# Side-chain replacements in an antibody Fv designed against a helix-turn-helix protein

The target was a helix-turn-helix family protein from Eubacteriales: MKKELRILRAKYDLTQEALAQKLGVGKASYSRKENGKNPFSVDEVTKLKNIFSLTDEEVVKIFLT

The starting binder was an antibody Fv: VH: QVQLVQSGAEVKKPGASVKVSCKAFGYTFLGNLVHWVRQAPGQGLEWVGWIIPKDGETKYAQKFQGRVTMTRDTSISTAYMELSRLRSDDTAVYYCARHYRVSDTTVIIVWGQGTMVTVSS VL: DIQMTQSPSSVSASVGDRVTIACRASQDINKKLNWYQQRPGKAPQLLIYAASNLESGVPSRFSGSGSGTDFTLTINSLQPEDFATYYCQQDRIGYWTFGGGTKLEIK

Predicted complex (target, then binder):
């Protein structure tokens, strides 16, 4: 599960459904990815980086560790 | 439209605890981080920590770890910060502040009016 | 933790002057930098968010710039109400840190 994504959604007041729509995926698909059941694609990570204005270090911390 | 209203000033003795409240008025209390920030007289701003009201998850600055507890009561849209084992250098104004989304792409920060906590013998 | 270094700690200026305040982050914060104005006895007020965006109701004489680690708040043509203390604040994931503040005083 990606704790950092929950914190970012809280900061930006975004539901899982709202963020799933921004990624172009279903809510259930997004929920599974956020909970660590499925991986995010490179394209989805790129979108999340832009949505949340993430630094390279933050991307590594959230998605690669 | 969003407003954060804090509890009134407190005077405490060293070793006591204080609990400051921050009630949200407006639409949504649950989805944002509520931050706590303090400012000693004549000094700068110092981050204490945050709470996510929806699930009660917290993070505290290392300086306050073990002395601060942040909680909330979602039924009355209120966040709390309790600081224990007070020392004279805990004398400060304590602010709550939170992120507030004004559009899909814009998040701003709204501040409470502050609560003066004085710790004196 | 991300340290925020703000300079100068104080500045003395006259009405009509141009003032520049610098803020440096110890690590990359992208554009996640806020600027606040604080008058004595009042809560901080947001001036600039995301490094360069003016908050609603803030006069256009205020501007912010920078990205990464180096940031600047500029106040053009100072007005009497601008004499206050200014703070930068990083808003990267998971916590806040503030600069030490810059007190802007009337000369």
């Amino acid at each position: 599960m990606k704790k950092e994504l929950r914190i970012l959604r809280a900061k930006y007041d975004l539901t899982q459904e709202a963020l799933a729509q921004k990624l172009g995926v279903g809510k259930a698909s997004y929920s599974r990815k956020e909970n660590g059941k499925n991986p995010f694609s490179v394209d989805e990570v790129t979108k999340l980086k832009n949505i949340f204005s993430l630094t390279d270090e933050e991307v590594v911390k959230i998605f690669l560790t | 439209q969003v407003q954060l209203v804090q509890s009134g000033a407190e005077v405490k003795k060293p070793g006591a605890s204080v609990k400051v409240s921050c009630k949200a008025f407006g639409y949504t209390f649950l989805g944002n981080l509520v931050h706590w920030v303090r400012q000693a007289p004549g000094q700068g701003l110092e981050w204490v920590g945050w709470i996510i009201p929806k699930d009660g998850e917290t993070k505290y600055a290392q300086k306050f770890q073990g002395r601060v507890t942040m909680t909330r009561d979602t039924s009355i849209s209120t966040a709390y910060m309790e600081l224990s084992r007070l020392r004279s250098d805990d004398t400060a104004v304590y602010y709550c502040a939170r992120h507030y989304r004004v559009s899909d792409t814009t998040v701003i920060i709204v501040w409470g009016q502050g609560t003066m906590v004085t710790v004196s013998s | 933790d991300i340290q925020m270094t703000q300079s100068p700690s104080s500045v003395s200026a006259s009405v009509g002057d141009r003032v520049t305040i610098a803020c440096r982050a110890s690590q990359d914060i992208n554009k996640k930098l806020n600027w606040y104005q604080q008058r004595p006895g009042k809560a901080p007020q947001l001036l600039i968010y995301a490094a360069s965006n003016l908050e609603s109701g803030v006069p256009s004489r205020f501007s912010g710039s920078g990205s990464g680690t180096d940031f600047t708040l500029t106040i053009n043509s100072l007005q009497p109400e601008d004499f206050a203390t200014y703070y930068c604040q990083q808003d990267r994931i998971g916590y806040w840190t503030f600069g030490g503040g810059t007190k802007l005083e009337i000369k």

All structures and binding outcomes came from prediction, not measurement. Numbering is sequential along each chain; H: and L: mark the binder's heavy and light chains, and target residues carry no prefix.

The site comprised a helix bearing R6, I7, A10, K11 and Y12, the following loop at D13, and a second patch around S53, T55 and E58. The heavy chain covered the helix and loop, while the light chain bridged the helix and the second patch. Each trial modified the template, meaning the best design so far.

## 1. H:H99T and L:R92N

H:H99, in CDR-H3, rested against K11, and L:R92, in CDR-L3, formed salt bridges with E57 and E58. The prediction was that taking on both replacements would improve binding, and they entered the template.

H:T99 hydrogen-bonded to the K11 backbone, whereas L:N92 only grazed K11 and E58. A small hydroxyl side chain may have suited the helix end, although neither replacement was tested alone.

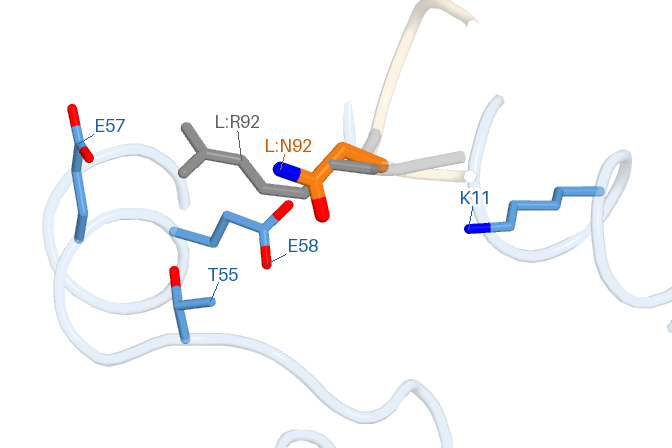
L:R92N near E57 and E58, with the old side chain gray, the new one orange and target residues blue. Each close-up shows one of several predicted models, with close polar atoms joined by dashes; the text goes by what most predictions agree on, which may be fewer bonds.

## 2. H:N32S and H:D55Y

H:N32, in CDR-H1, hydrogen-bonded to D13, and H:D55, in CDR-H2, paired with R6. With these replacements, predicted binding came out stronger, and both were kept.

H:S32 still touched D13, while H:Y55 lay against R6 and hydrogen-bonded to R9. A backbone hydrogen bond also joined H:L33 to A10, suggesting a closer fit along the helix.

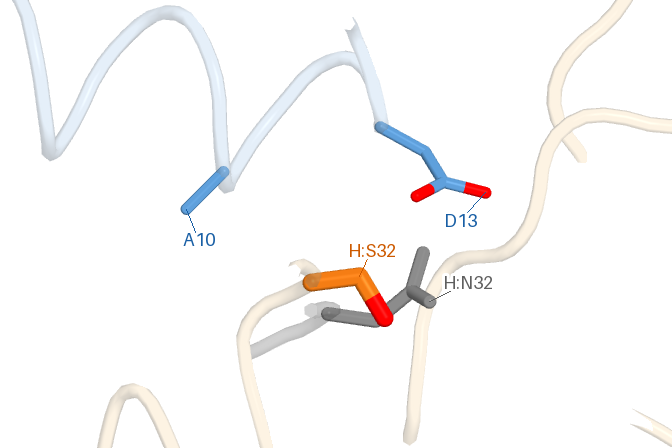
H:N32S beside A10 and D13.

## 3. H:S32N and H:R101V

H:S32 touched D13; H:R101, in CDR-H3, hydrogen-bonded to the Y12 and D13 backbones and reached L14. For modelled binding, the pair was harmful, and the template stood.

H:N32 made only marginal contacts, and H:V101 leaned on Y12 and D13. Valine's side chain cannot donate hydrogen bonds, which probably loosened the hold on this loop.

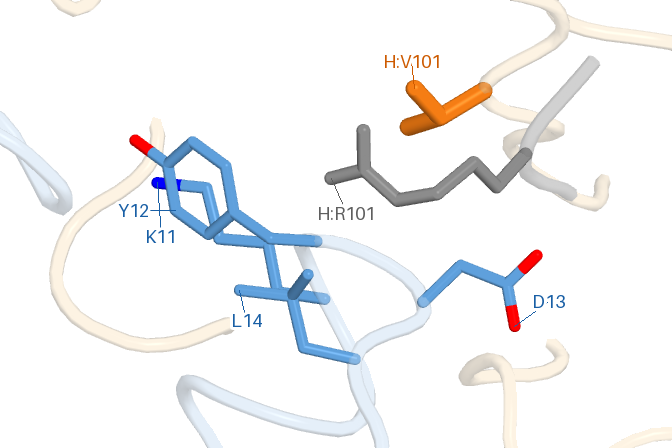
H:R101V beside Y12, D13 and L14.

## 4. H:T99H and H:V107T

H:T99 bonded to the K11 backbone, and H:V107, also in CDR-H3, lay against Y12. The computed verdict was a loss, so neither replacement was kept.

H:H99 touched K11 without that bond, and H:T107 stayed on Y12. Histidine's bulk or added polarity beside the aromatic ring could have been responsible.

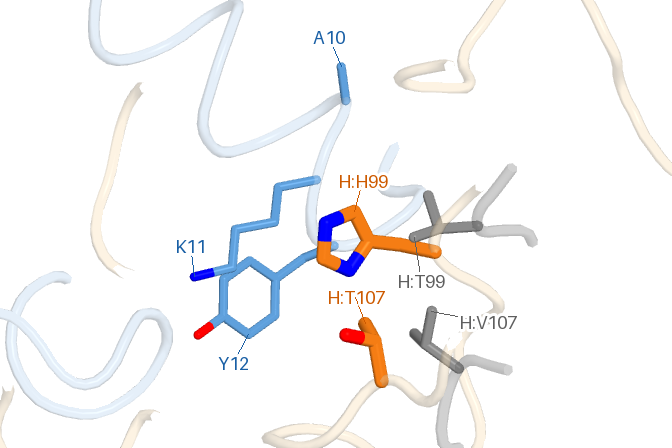
H:T99H and H:V107T near A10, K11 and Y12.

## 5. H:Y55D and H:T99H

H:Y55 engaged R6 and R9, and H:T99 the K11 backbone. The net result of restoring both starting residues was poorer predicted binding, leaving the template unchanged.

H:D55 regained the R6 salt bridge but lacked the R9 bond. H:H99 kept the backbone bond here, so that bond alone could not explain any preference for threonine.

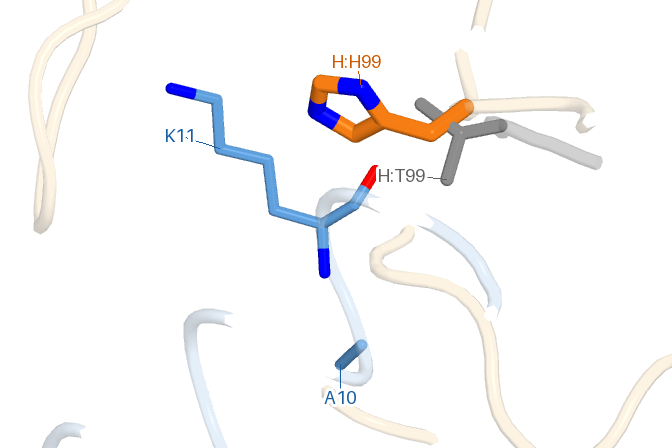
H:T99H beside A10 and K11.

## 6. H:Y55N and H:Y100V

H:Y55 contacted R6 and R9, while H:Y100, in CDR-H3, merely brushed D13. The variant was predicted to be looser than the template and was set aside.

H:N55 scarcely reached R6, and H:V100 had no lasting target contact. Losing the aromatic surface against R6 plausibly contributed.

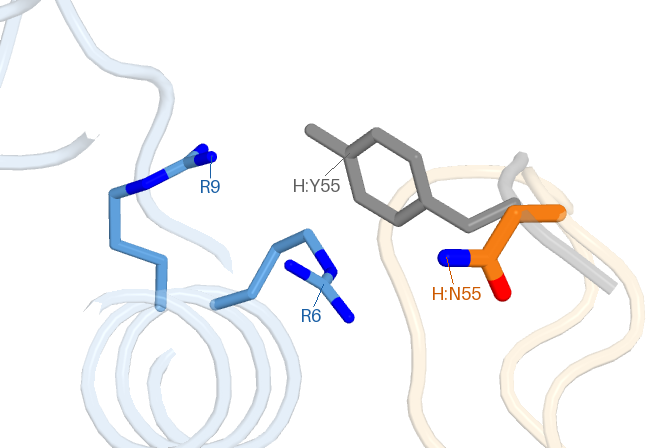
H:Y55N beside R6 and R9.

## 7. H:I52V and H:T99A

H:I52, in CDR-H2, covered I7 and A10, and H:T99 bonded to K11. Adopting both replacements would, by prediction, weaken binding, and neither was retained.

H:V52 only skimmed its partners, and H:A99, lacking a hydroxyl, lost steady contact. Both side chains may have been too short.

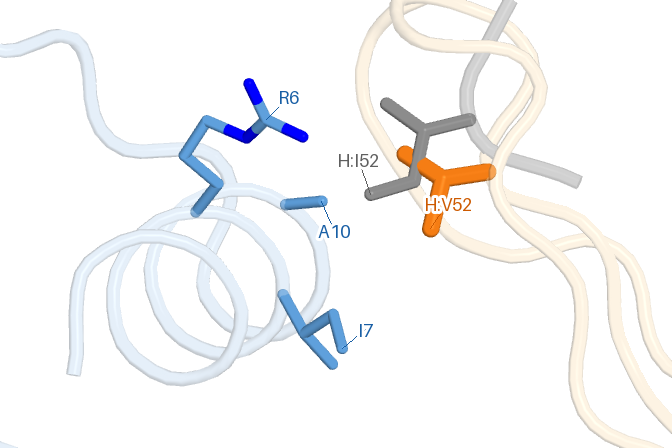
H:I52V near R6, I7 and A10.

## 8. H:T99H and H:I108R

H:T99 held the K11 backbone, whereas H:I108, in CDR-H3, made no persistent target contact. With this pair, computed binding came out weaker, and the template was retained.

H:H99 touched K11 without hydrogen bonding, and H:R108 found no target partner. The result again suggested that histidine fitted less well, though arginine could have acted indirectly.

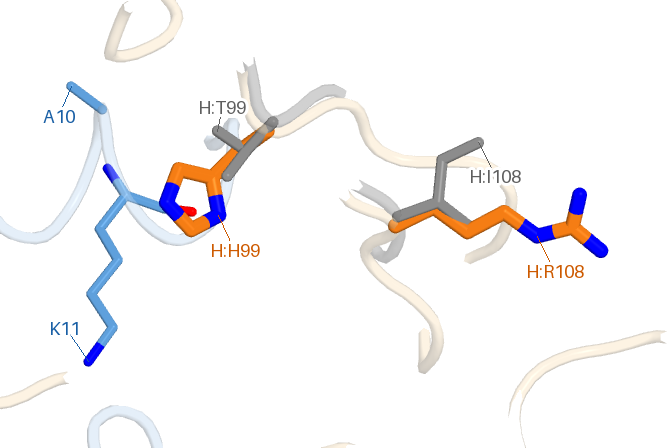
H:T99H and H:I108R, shown with A10 and K11.

## 9. H:I52M and L:D28T

H:I52 sat on I7 and A10, and L:D28, in CDR-L1, on T55. For predicted binding, the replacements were detrimental, and both were dropped.

H:M52 additionally reached R6, and L:T28 still met T55. However, H:L33 lost its A10 bond and K11 contact, so the longer methionine may have disturbed neighboring packing.

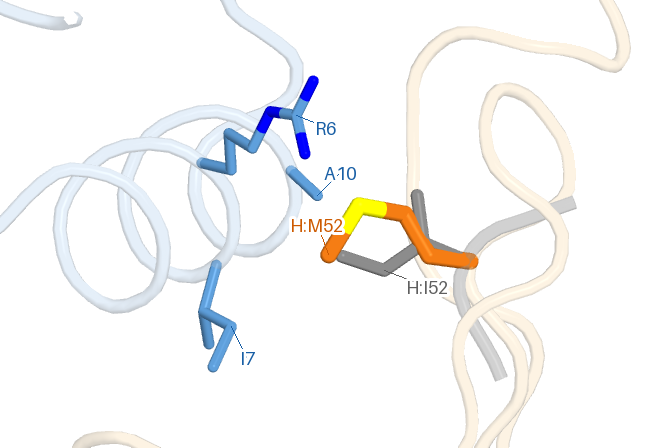
H:I52M near R6, I7 and A10.

## 10. L:K32M and L:N92Y

L:K32, in CDR-L1, bonded to the S53 backbone and formed a salt bridge with E58, which L:N92 hardly touched. The modelled verdict was a loss, and the template stood.

L:M32 kept only its packing against S53, while L:Y92 hydrogen-bonded to T55 and E58. These new bonds apparently did not make up for removing lysine's charged amine.

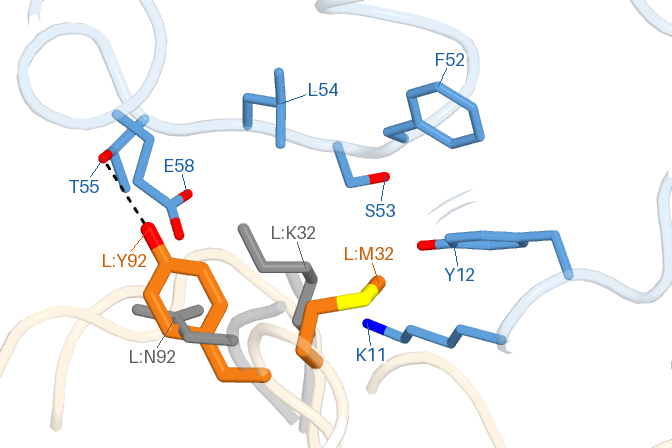
L:K32M and L:N92Y near S53, T55 and E58.

## 11. H:W50Y and H:R101S

H:W50, in CDR-H2, pressed on I7, and H:R101 spanned Y12 to L14. The upshot was poorer computed binding, and neither replacement was carried forward.

H:Y50 barely reached I7. H:S101 preserved the bond to the Y12 backbone but lost that to the D13 backbone and the L14 contact. Reduced reach at either position was a plausible cause.

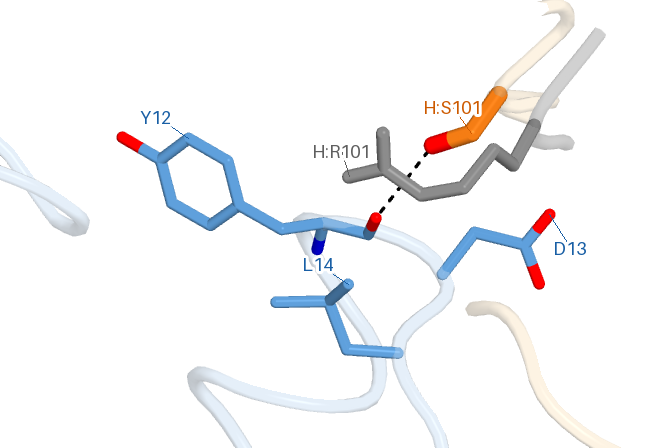
H:R101S beside Y12, D13 and L14.

## 12. H:F29R and H:V107L

H:F29, in CDR-H1, had no stable target contact, and H:V107 rested on Y12. This variant was predicted to be tighter and became the template.

H:R29 formed a salt bridge with D13, and H:L107 remained on Y12, although H:I52 lost I7 and H:R101 its bond to the D13 backbone. The new charge pair, the larger hydrophobic side chain, or both presumably outweighed those losses.

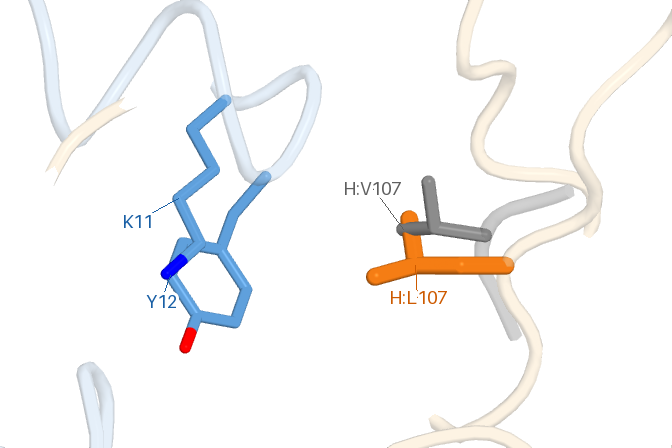
H:V107L beside K11 and Y12.

## 13. H:S32R and H:Y100D

H:S32 lay against D13, which H:Y100 only grazed. Taking on these replacements would, in the model, cause a large loss of binding, so they were discarded.

H:R32 gained a salt bridge with D13, but H:D100 made no steady contact, and H:R101 lost its remaining D13 bond and its L14 contact. Crowding, or an added acid near D13, may have unsettled CDR-H3.

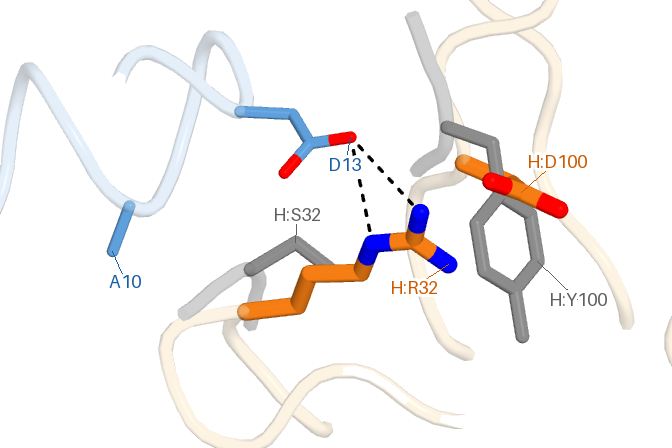
H:S32R and H:Y100D, shown with A10 and D13.

## 14. H:S32N and H:R101T

Both original residues touched D13, and H:R101 also engaged Y12 and L14. With the replacements, expected binding came out weaker, and the template was unchanged.

H:N32 still met D13, but H:T101 kept only the Y12 backbone bond, and H:L107 left Y12. Like valine and serine, threonine seemed too short to stand in for arginine.

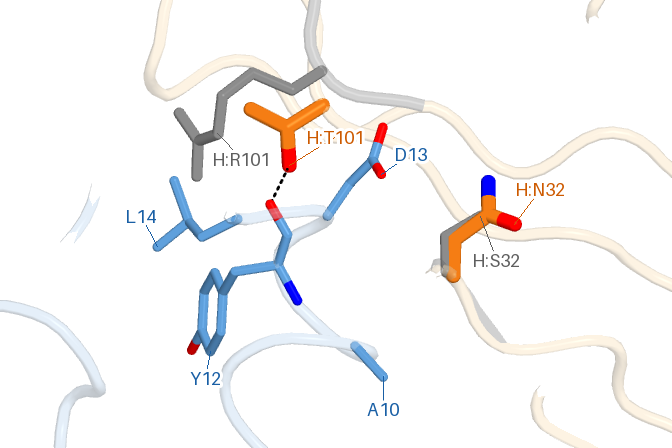
H:R101T and H:S32N near Y12, D13 and L14.

## 15. H:L33W and H:Y100K

H:L33, in CDR-H1, covered A10 and K11, while H:Y100 brushed D13. For predicted binding, the pair was severely harmful and was not kept.

H:W33 touched I7, A10 and K11, and H:K100 remained peripheral. The contacts did not explain so large a loss.

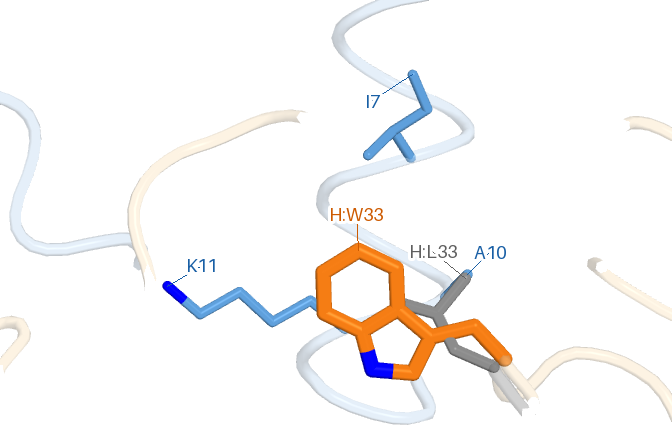
H:L33W beside I7, A10 and K11.

## 16. H:Y100H and L:I93R

H:Y100 skimmed D13, and L:I93, in CDR-L3, rested on I7 and L8. In predicted binding, the variant was probably indistinguishable from the template, which was retained.

H:H100 stayed marginal. L:R93 formed salt bridges with E4 and E58 but left I7 and approached the like-charged K61, so gains and costs may have cancelled.

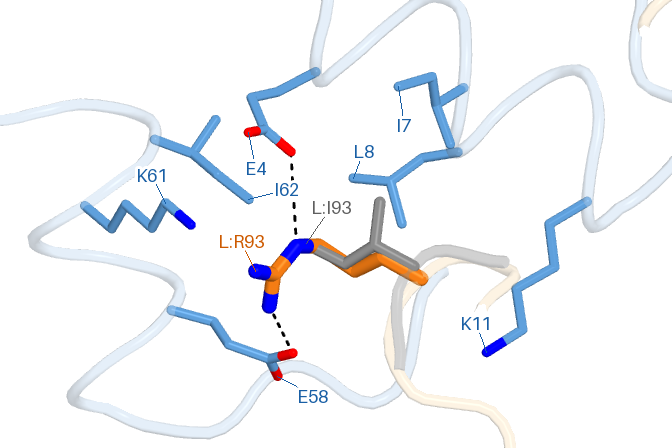
L:I93R near E4, L8, E58 and K61.

## The resulting design and the target's preferences

The best design was that of trial 12: VH: QVQLVQSGAEVKKPGASVKVSCKAFGYTRLGSLVHWVRQAPGQGLEWVGWIIPKYGETKYAQKFQGRVTMTRDTSISTAYMELSRLRSDDTAVYYCARTYRVSDTTLIIVWGQGTMVTVSS VL: DIQMTQSPSSVSASVGDRVTIACRASQDINKKLNWYQQRPGKAPQLLIYAASNLESGVPSRFSGSGSGTDFTLTINSLQPEDFATYYCQQDNIGYWTFGGGTKLEIK

It carried H:F29R, H:N32S, H:D55Y, H:H99T, H:V107L and L:R92N. Its predicted binding was far better than that of the starting binder, with moderate confidence in the modelled interface.

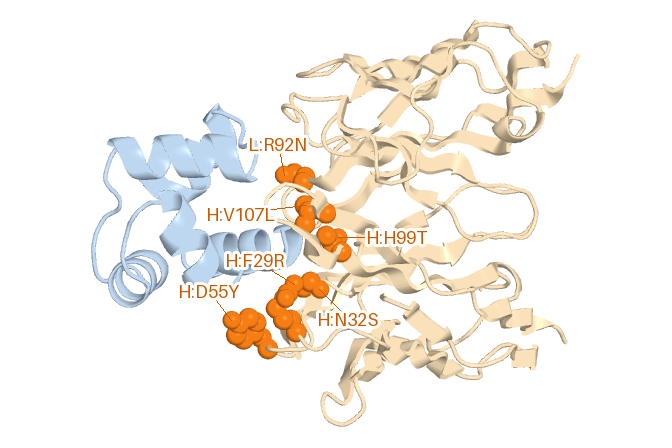
The final complex, with the target pale blue, the binder pale orange and side chains differing from the start as orange spheres.

Because replacements came in pairs, individual preferences remained inferences. Along the helix, the predictions favored hydrophobic H:L33, H:W50 and H:I52 over I7, A10 and K11, aromatic H:Y55 against R6, small polar H:T99 near K11, and aliphatic H:L107 on Y12. At the D13 loop, they favored long, basic H:R29 and H:R101 alongside a small H:S32. Complementary charges completed the interface: H:E57 with K3 and R6, H:D104 with K22, L:D91 with K11, and L:K32 with E58.

The predictions disfavored variants that shortened H:R101, resized H:I52, restored H:H99 or neutralized L:K32. The largest losses combined a bulky residue at H:32 or H:33 with a charged one at H:100.